Nanobody Mutations at the Surface of a TonB C-Terminal Domain-Containing Protein

The starting design is a 123-residue nanobody, modelled against a TonB C-terminal domain-containing protein from an Acidobacteriota bacterium. All structures and outcomes below come from computational prediction, and none has been measured.

Target sequence: MLILFCVAPTVSAQKIQSQYTDLIGKKCKTIEEDTALYIADCPGITGYKLKVNDFDLRMSVTVIAPGGSEHRIDFDTAAFHSIGNKAEWRVKKEKDKIVPIALIIRFNVQSNPENPNDETSYLLVAKITVKEICVVDKIKFTADANVKARESADKVSSKSCLKQD

Starting nanobody: QVQLQESGGGLVQAGGSLRLSCTASGRTFSEYAMGWFRQAPGKEREFVATVGFDGVSTDYADSVKGRFTISRDNAKNTVYLQMNSLKPEDTAVYYCAAGEFDGPRDPDNYDYWGQGTQVTVSS

A model of the two together, with the target as the first chain:
């Protein structure tokens, strides 16, 4: 007599994949530009949009959820910082839908104010859920930083938002 | 900004080997993934190989797997493509590319490009 337990497929059975969108260039639309202010609308995926902000050489990315809520991804430092050229979206395929679960953005921080060419790069990992969108990890760049960032992003459901300094 | 310069292309008989080099100048080479792409006349640019920041994470197009080897030397700011068992269908301009993330195969995910080096494989 075969006892068939409904073995629900584990969420880890579906592979988490990357999609990439631009944070600079032709696909972004400048909304405002002034001496110390730059704001642009950049593409996202699946109804999400990104807004790139530069406030006096301190760049950040605002995630605009499909419902219109806005969630700022920032390094939270007074030091000058810039962002990379592309955002990495970690996505699951659920049936025929692509569902973003996390966003990875490179931040370049001027770690030595006396030498502006002395930058330290980080990968910021933000979780994307219905309830909240927030930074959950800051990974200083090393040779394996992308692997670490993707591992962190794939576990965002168990991570809490980082506290602001 | 990263500037890329390819070298090592040329004419070779089928079954032969070539080694392409790509030297990077500018900012922090070790923070970029490196790739090789190629474009034959009248065709779209296609993925050949990529190597991640650590020099270990590699990926290859099916058409070159087992014949081509990508490697990098971060101390020399150089990425290499060793091409063995060359075939006439490998004839193309080969481009070196740099991107911010390990793993992408799509050319649109690479931000910096060299000018290309011609590889011609005679039958």

Residues are numbered sequentially along each chain, without an antibody numbering scheme. The nanobody's CDR3 lies across the target's strands and loops, with Glu100 against target Gly84 and Asn85, and Phe101 against target Tyr20, Lys86 and Glu88. From CDR1, Arg27 pairs with target Glu119 and Glu31 with target Arg106. From CDR2, Phe53 rests on target Phe141, Ala143 and Asn146. Each round mutates the working design, meaning the best one so far, and is compared with it.

Round 1. Against the starting design, the Glu31Leu + Asp108Glu variant wins on predicted affinity. In CDR1, Leu31 gives up the glutamate's salt bridge to target Arg106 and hydrogen bond to target Ser121, but keeps its backbone hydrogen bond to Arg106 and its contact with target Phe141. In CDR3, Glu108 retains a backbone hydrogen bond to target Lys86 and adds a salt bridge to target Lys27. Leucine may suit the aromatic neighbour, and the longer acid may reach Lys27 more easily, but their contributions cannot be separated. Both mutations enter the working design.

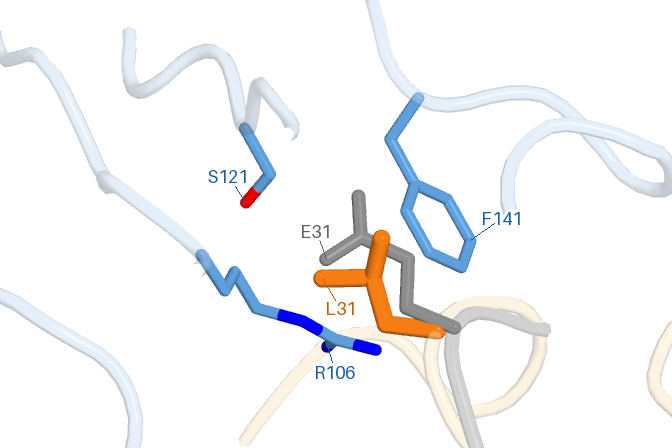
Glu31Leu beside target Arg106, Ser121 and Phe141, with the old side chain gray, the new one orange and the target's residues blue. Here and below, any dashes link polar atoms that lie close in one sampled model; some don't hold up in repeat predictions, and the text doesn't count them.

Round 2. Predicted binding strength for the Leu31Phe + Asp102Leu variant is far lower than for the working design. Phe31 keeps the leucine's contacts and also touches target Ser121. In CDR3, Asp102 forms a salt bridge with target Arg150 in the working design, whereas Leu102 only grazes that residue and target Asn146. Elsewhere, the binder's Phe53, Pro104 and Glu108 lose touch with target Ala143, Tyr20 and Lys27, respectively. A hydrocarbon probably suits the polar helix face poorly, although either mutation could be responsible. Neither is kept.

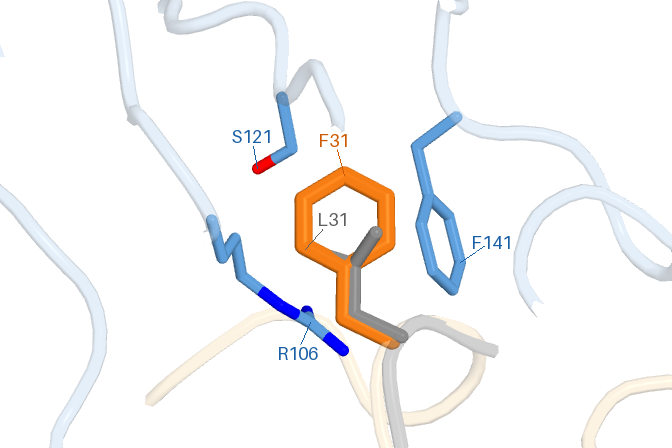
Leu31Phe with target Arg106, Ser121 and Phe141.

Round 3. The modelled consequence of Asp54Phe for complex formation is a loss. Asp54, in CDR2, only brushes target Ala143, while the phenyl ring lies against both Thr142 and Ala143 in that target loop. The binder's Asp111 gains a hydrogen bond to target Asn85, but its Phe53 loses contact with Ala143. The new ring may simply displace its neighbour from a small surface, so Asp54 stays.

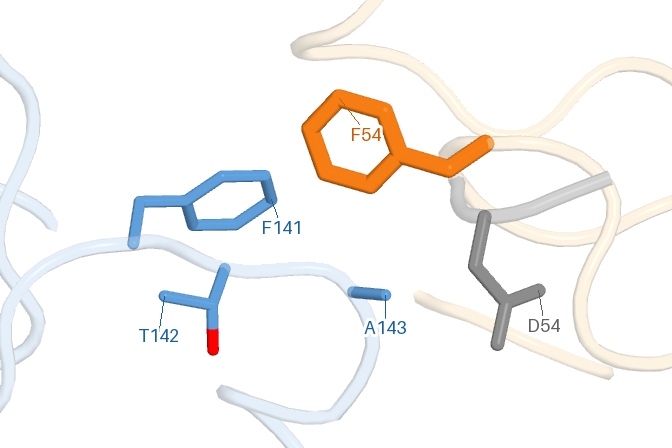
Asp54Phe near target Phe141, Thr142 and Ala143, with the old binder laid onto the new pose.

Round 4. Against the working design, the Asp102Asn variant loses on predicted affinity. The salt bridge to target Arg150 gives way to a hydrogen bond from the binder's backbone, and Asn102 settles against target Asn146. Because the amide is nearly the same size as the acid, the result suggests that negative charge is useful beside this arginine, which also fits round 2. Asp102 is retained.

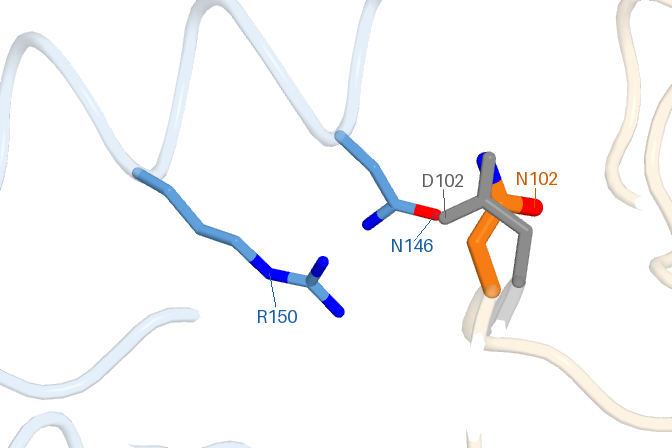
Asp102Asn with target Asn146 and Arg150.

Round 5. Binding for the Leu31Phe variant is predicted to be weaker than for the working design. Phe31 preserves the backbone hydrogen bond to target Arg106 and the contact with target Phe141, and extends to target Ser121. The contacts do not explain the decline, though the rigid ring may fit less comfortably than leucine. The loss is smaller than in round 2, implying that Asp102Leu adds to the cost there. Leu31 remains.

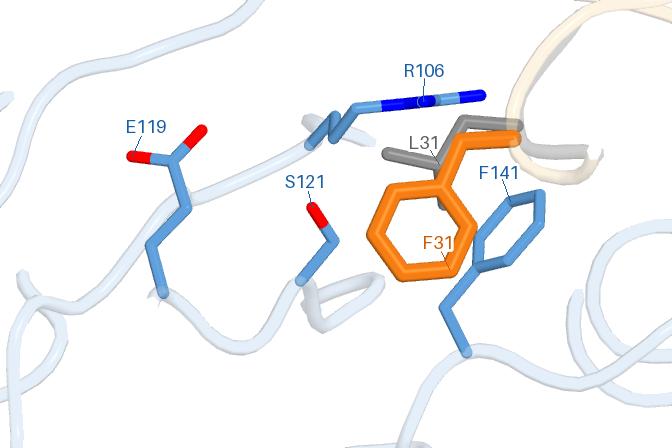
Leu31Phe among target Arg106, Glu119, Ser121 and Phe141.

Round 6. For Asp54Glu + Glu100Arg, the computed effect on complex formation is a large loss. The variant cannot be placed reliably on the target, so its contacts are unknown. In the working design, Asp54 is marginal, whereas Glu100 nestles against target Gly84, Asn85 and Arg106, hydrogen-bonding to the backbone of Asn85 and, through its own backbone, to Arg106. A positive charge near target Arg106 and Lys86 is the likelier problem, but this pair does not isolate it. Both mutations are dropped.

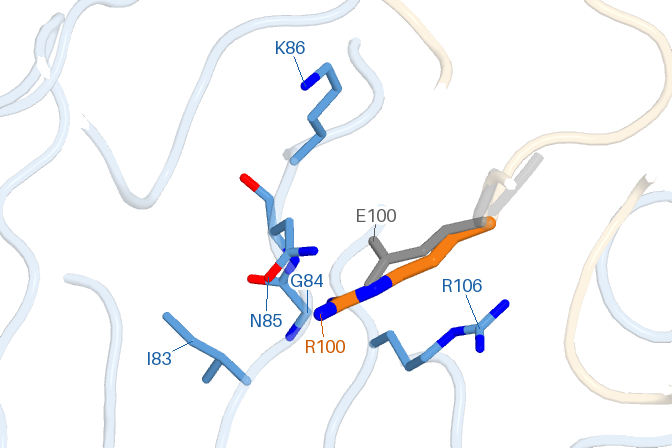
Glu100Arg near target Gly84, Asn85, Lys86 and Arg106, with the variant laid onto the earlier design's pose.

Round 7. The Leu31Ile + Tyr112Met variant falls behind the working design on predicted affinity. Ile31 makes the same contacts as leucine with target Arg106 and Phe141. At the end of CDR3, Tyr112 hydrogen-bonds to target Asn85, while Met112 finds no consistent partner. The cost could come from that missing bond or from isoleucine's branching close to the backbone. The working design is unchanged.

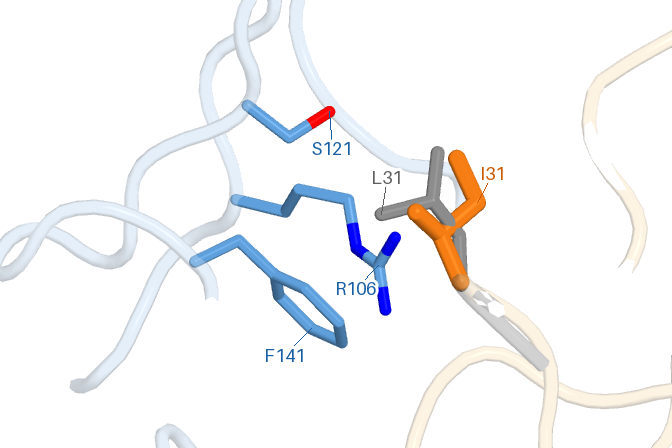
Leu31Ile with target Arg106, Ser121 and Phe141.

Round 8. The Glu100Thr variant is expected to bind far more weakly than the working design. This single mutation is enough to leave the nanobody without a dependable placement. Threonine is polar but short and uncharged, so it probably cannot reproduce the glutamate's reach to the backbone of the target's Gly84 and Asn85 loop, or complement the basic residues nearby. Glu100 stays.

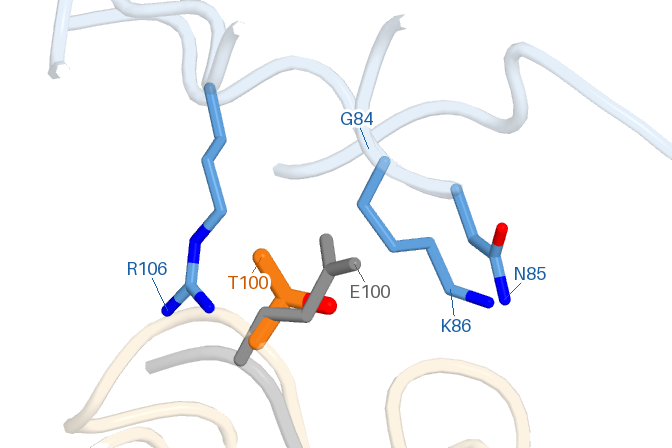
Glu100Thr with target Gly84, Asn85, Lys86 and Arg106.

Round 9. Phe101Pro brings a large loss in modelled complex formation. The phenyl ring in the working design spans target Tyr20, Lys86 and Glu88, but the proline variant yields no trustworthy complex. Proline removes that broad surface and constrains the CDR3 backbone next to Glu100, and either effect could unseat the loop. The mutation is rejected.

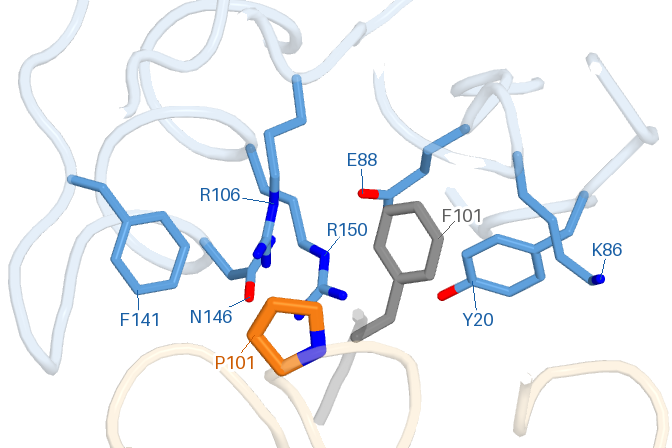
Phe101Pro near target Tyr20, Lys86, Glu88 and Arg150, with the variant laid onto the earlier design's pose.

Round 10. Against the working design, the Glu100Leu variant loses heavily on predicted affinity. Again the binding arrangement is uncertain. Leucine offers bulk, but its side chain cannot hydrogen-bond to the backbone of target Asn85. With arginine, threonine and leucine variants all faring poorly, the site appears to need glutamate's combination of length and an acidic tip. Glu100 is kept.

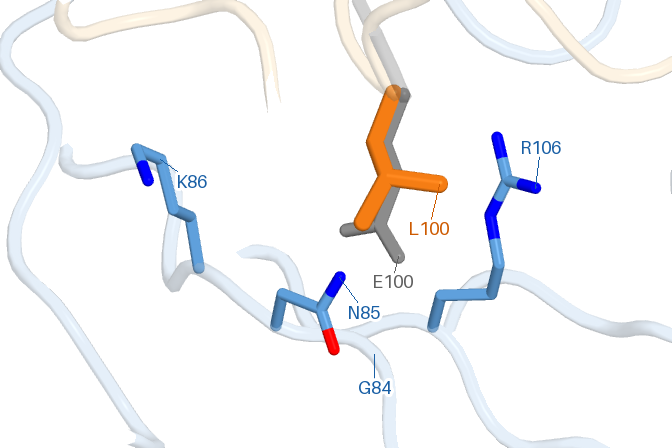
Glu100Leu near target Gly84, Asn85, Lys86 and Arg106, with the variant laid onto the earlier design's pose.

Round 11. Predicted binding strength for the Asn109Val variant is far higher than for the working design. Both the old and new CDR3 side chains lie against target Tyr20, and the binder's Asp111 gains a hydrogen bond to target Asn85. That bond also appears in the unfavorable variant of round 3, so it is unlikely to be the whole explanation. More plausibly, valine covers the aromatic ring without the cost of drawing a polar amide out of water. Val109 joins the working design.

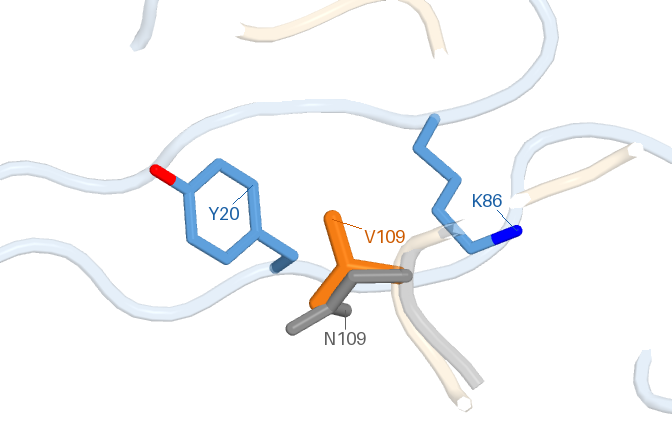
Asn109Val with target Tyr20 and Lys86.

Round 12. The modelled consequence of Phe101Thr + Glu108Trp for complex formation is a large loss. Thr101 touches target Tyr20 but no longer reaches target Lys86 or Glu88. Trp108 leans on Tyr20 and Lys86, surrendering the salt bridge to target Lys27 and the backbone hydrogen bond to Lys86. The binder's Glu100 loses a hydrogen bond that it makes to the Lys86 backbone in the working design, and Asp102 trades backbone hydrogen bonds to target Asn146 and Arg150 for a salt bridge with Arg150. The loop seems to shift, though neither mutation can be singled out, and both are discarded.

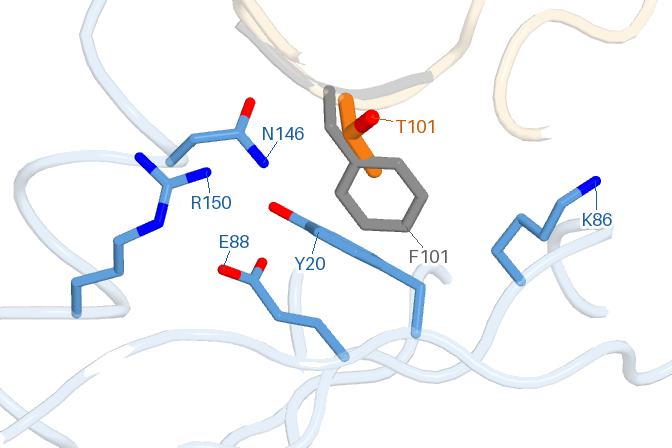
Phe101Thr with target Tyr20, Lys86, Glu88, Asn146 and Arg150.

Round 13. The Phe101Ile variant trails the working design by a wide margin on predicted affinity. Isoleucine still meets target Tyr20 and Lys86 but misses Glu88, and the binder's Glu100 again loses its hydrogen bond to the Lys86 backbone. Hydrophobicity alone is apparently insufficient. The flat ring may both fill this site and hold its neighbour in position, so Phe101 stays.

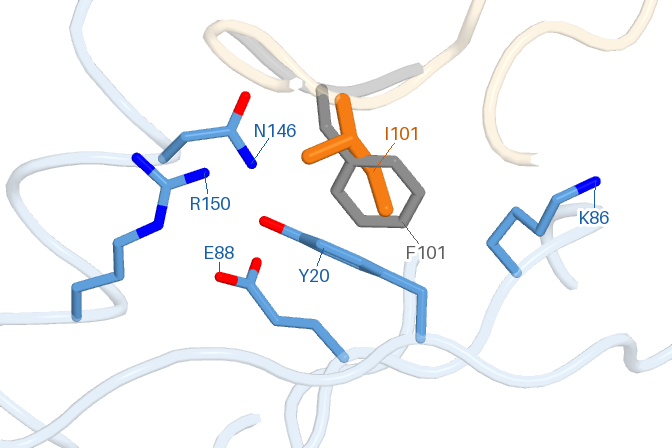
Phe101Ile with target Tyr20, Lys86, Glu88, Asn146 and Arg150.

Round 14. Computed binding strength for the Phe101Asp variant is lower than for the working design. Asp101 rests against target Tyr20, hydrogen-bonds to it and forms a salt bridge with target Arg150, but it loses contact with Lys86 and sits near the like charge of target Glu88. The binder's Glu100 and Asp102 change contacts as in round 12. The new polar interactions may explain why aspartate costs less than isoleucine or proline, without making up for the ring. The mutation is not adopted.

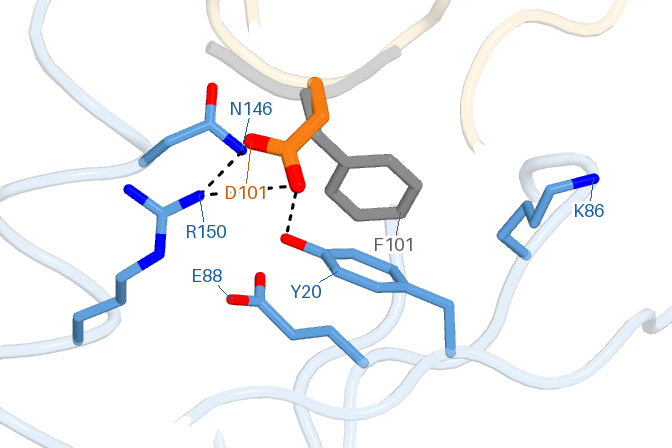
Phe101Asp with target Tyr20, Lys86, Glu88, Asn146 and Arg150.

Round 15. For Asp111Glu + Tyr112Ser, the predicted effect on complex formation is a loss. Glu111 preserves the aspartate's contact and hydrogen bond with target Asn85, but not its salt bridge to target Lys86. Ser112 lacks the tyrosine's hydrogen bond to Asn85, and the binder's Glu100 loses its bond to the Lys86 backbone. The longer acid may be poorly placed for the lysine, although the serine could also contribute. Neither mutation is carried forward.

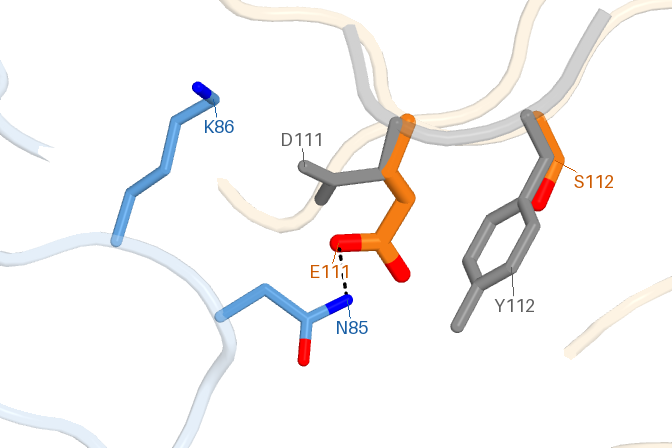
Asp111Glu + Tyr112Ser with target Asn85 and Lys86.

Round 16. Against the working design, the Tyr112Leu variant roughly ties on predicted affinity. Leu112 makes no lasting contact, so the hydrogen bond to target Asn85 disappears, as do the binder's Arg27 salt bridge to target Glu119 and Phe53 contact with target Asn146. The tyrosine's bond thus seems dispensable, which points tentatively to Leu31Ile and Asp111Glu as the costly mutations in rounds 7 and 15. With no gain, Tyr112 remains.

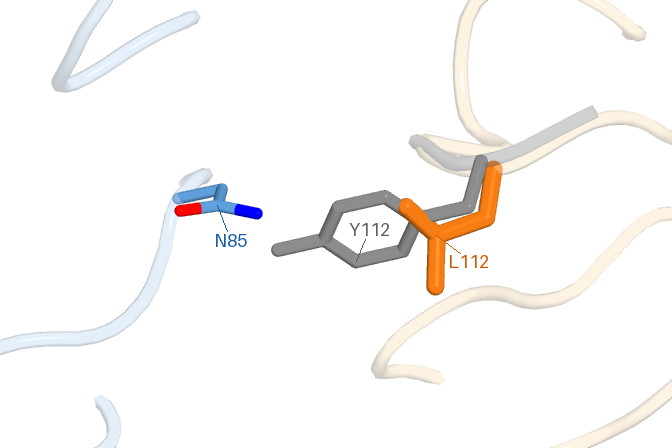
Tyr112Leu with target Asn85.

Round 17. Binding for the Tyr110Phe variant is predicted to be stronger than for the working design. In CDR3, Tyr110 only skims target Lys86, and Phe110 has no persistent target contact. The interface contacts therefore do not account for the gain. Removing the hydroxyl may influence how the loop folds against the nanobody itself, but this is conjecture. Phe110 is kept.

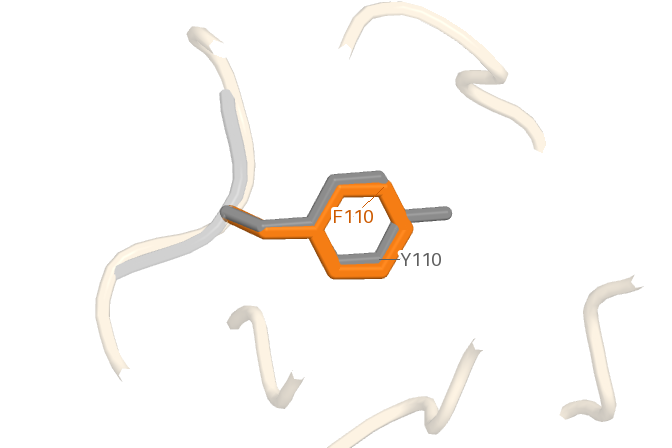
Tyr110Phe, with no target residue close enough to be drawn.

The best design overall carries Glu31Leu + Asp108Glu + Asn109Val + Tyr110Phe. It is predicted to bind far better than the starting design, and its interface is modelled with confidence.

Final nanobody: QVQLQESGGGLVQAGGSLRLSCTASGRTFSLYAMGWFRQAPGKEREFVATVGFDGVSTDYADSVKGRFTISRDNAKNTVYLQMNSLKPEDTAVYYCAAGEFDGPRDPEVFDYWGQGTQVTVSS

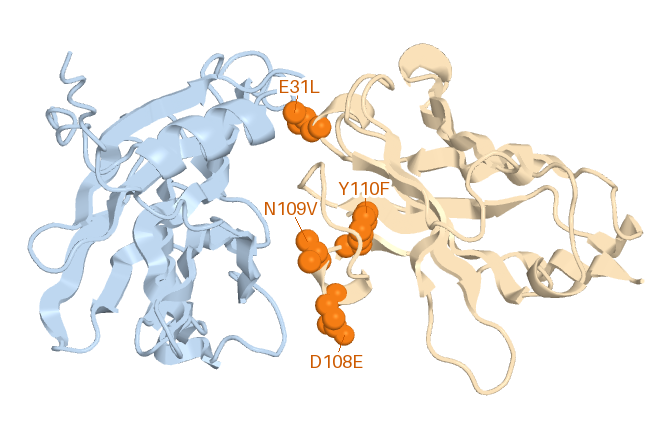
The whole final complex, with the target pale blue, the binder pale orange and the side chains that differ from the start as orange spheres.

The predictions favor a binder anchored through CDR3. Position 100 calls for glutamate against the target's Gly84 to Lys86 segment and Arg106, and position 101 for a phenyl ring across target Tyr20, Lys86 and Glu88. Position 109 does best with a small hydrophobic side chain, valine, on Tyr20. Aspartate is preferred at 102, near target Arg150, and probably at 111, beside target Asn85 and Lys86. Leucine at 31 and Phe53 cover target Phe141, while phenylalanine at 110 helps without a steady contact. Glu108 has less support, since it arrives with Leu31 and is not among the final contacts, and position 112 tolerates leucine.

The predictions disfavor replacing Glu100 or Phe101, neutralizing Asp102, and putting phenylalanine at 31 or 54. On this target, extra contact is no guarantee of a modelled gain, and matching each side chain's shape and polarity to its site appears to matter more.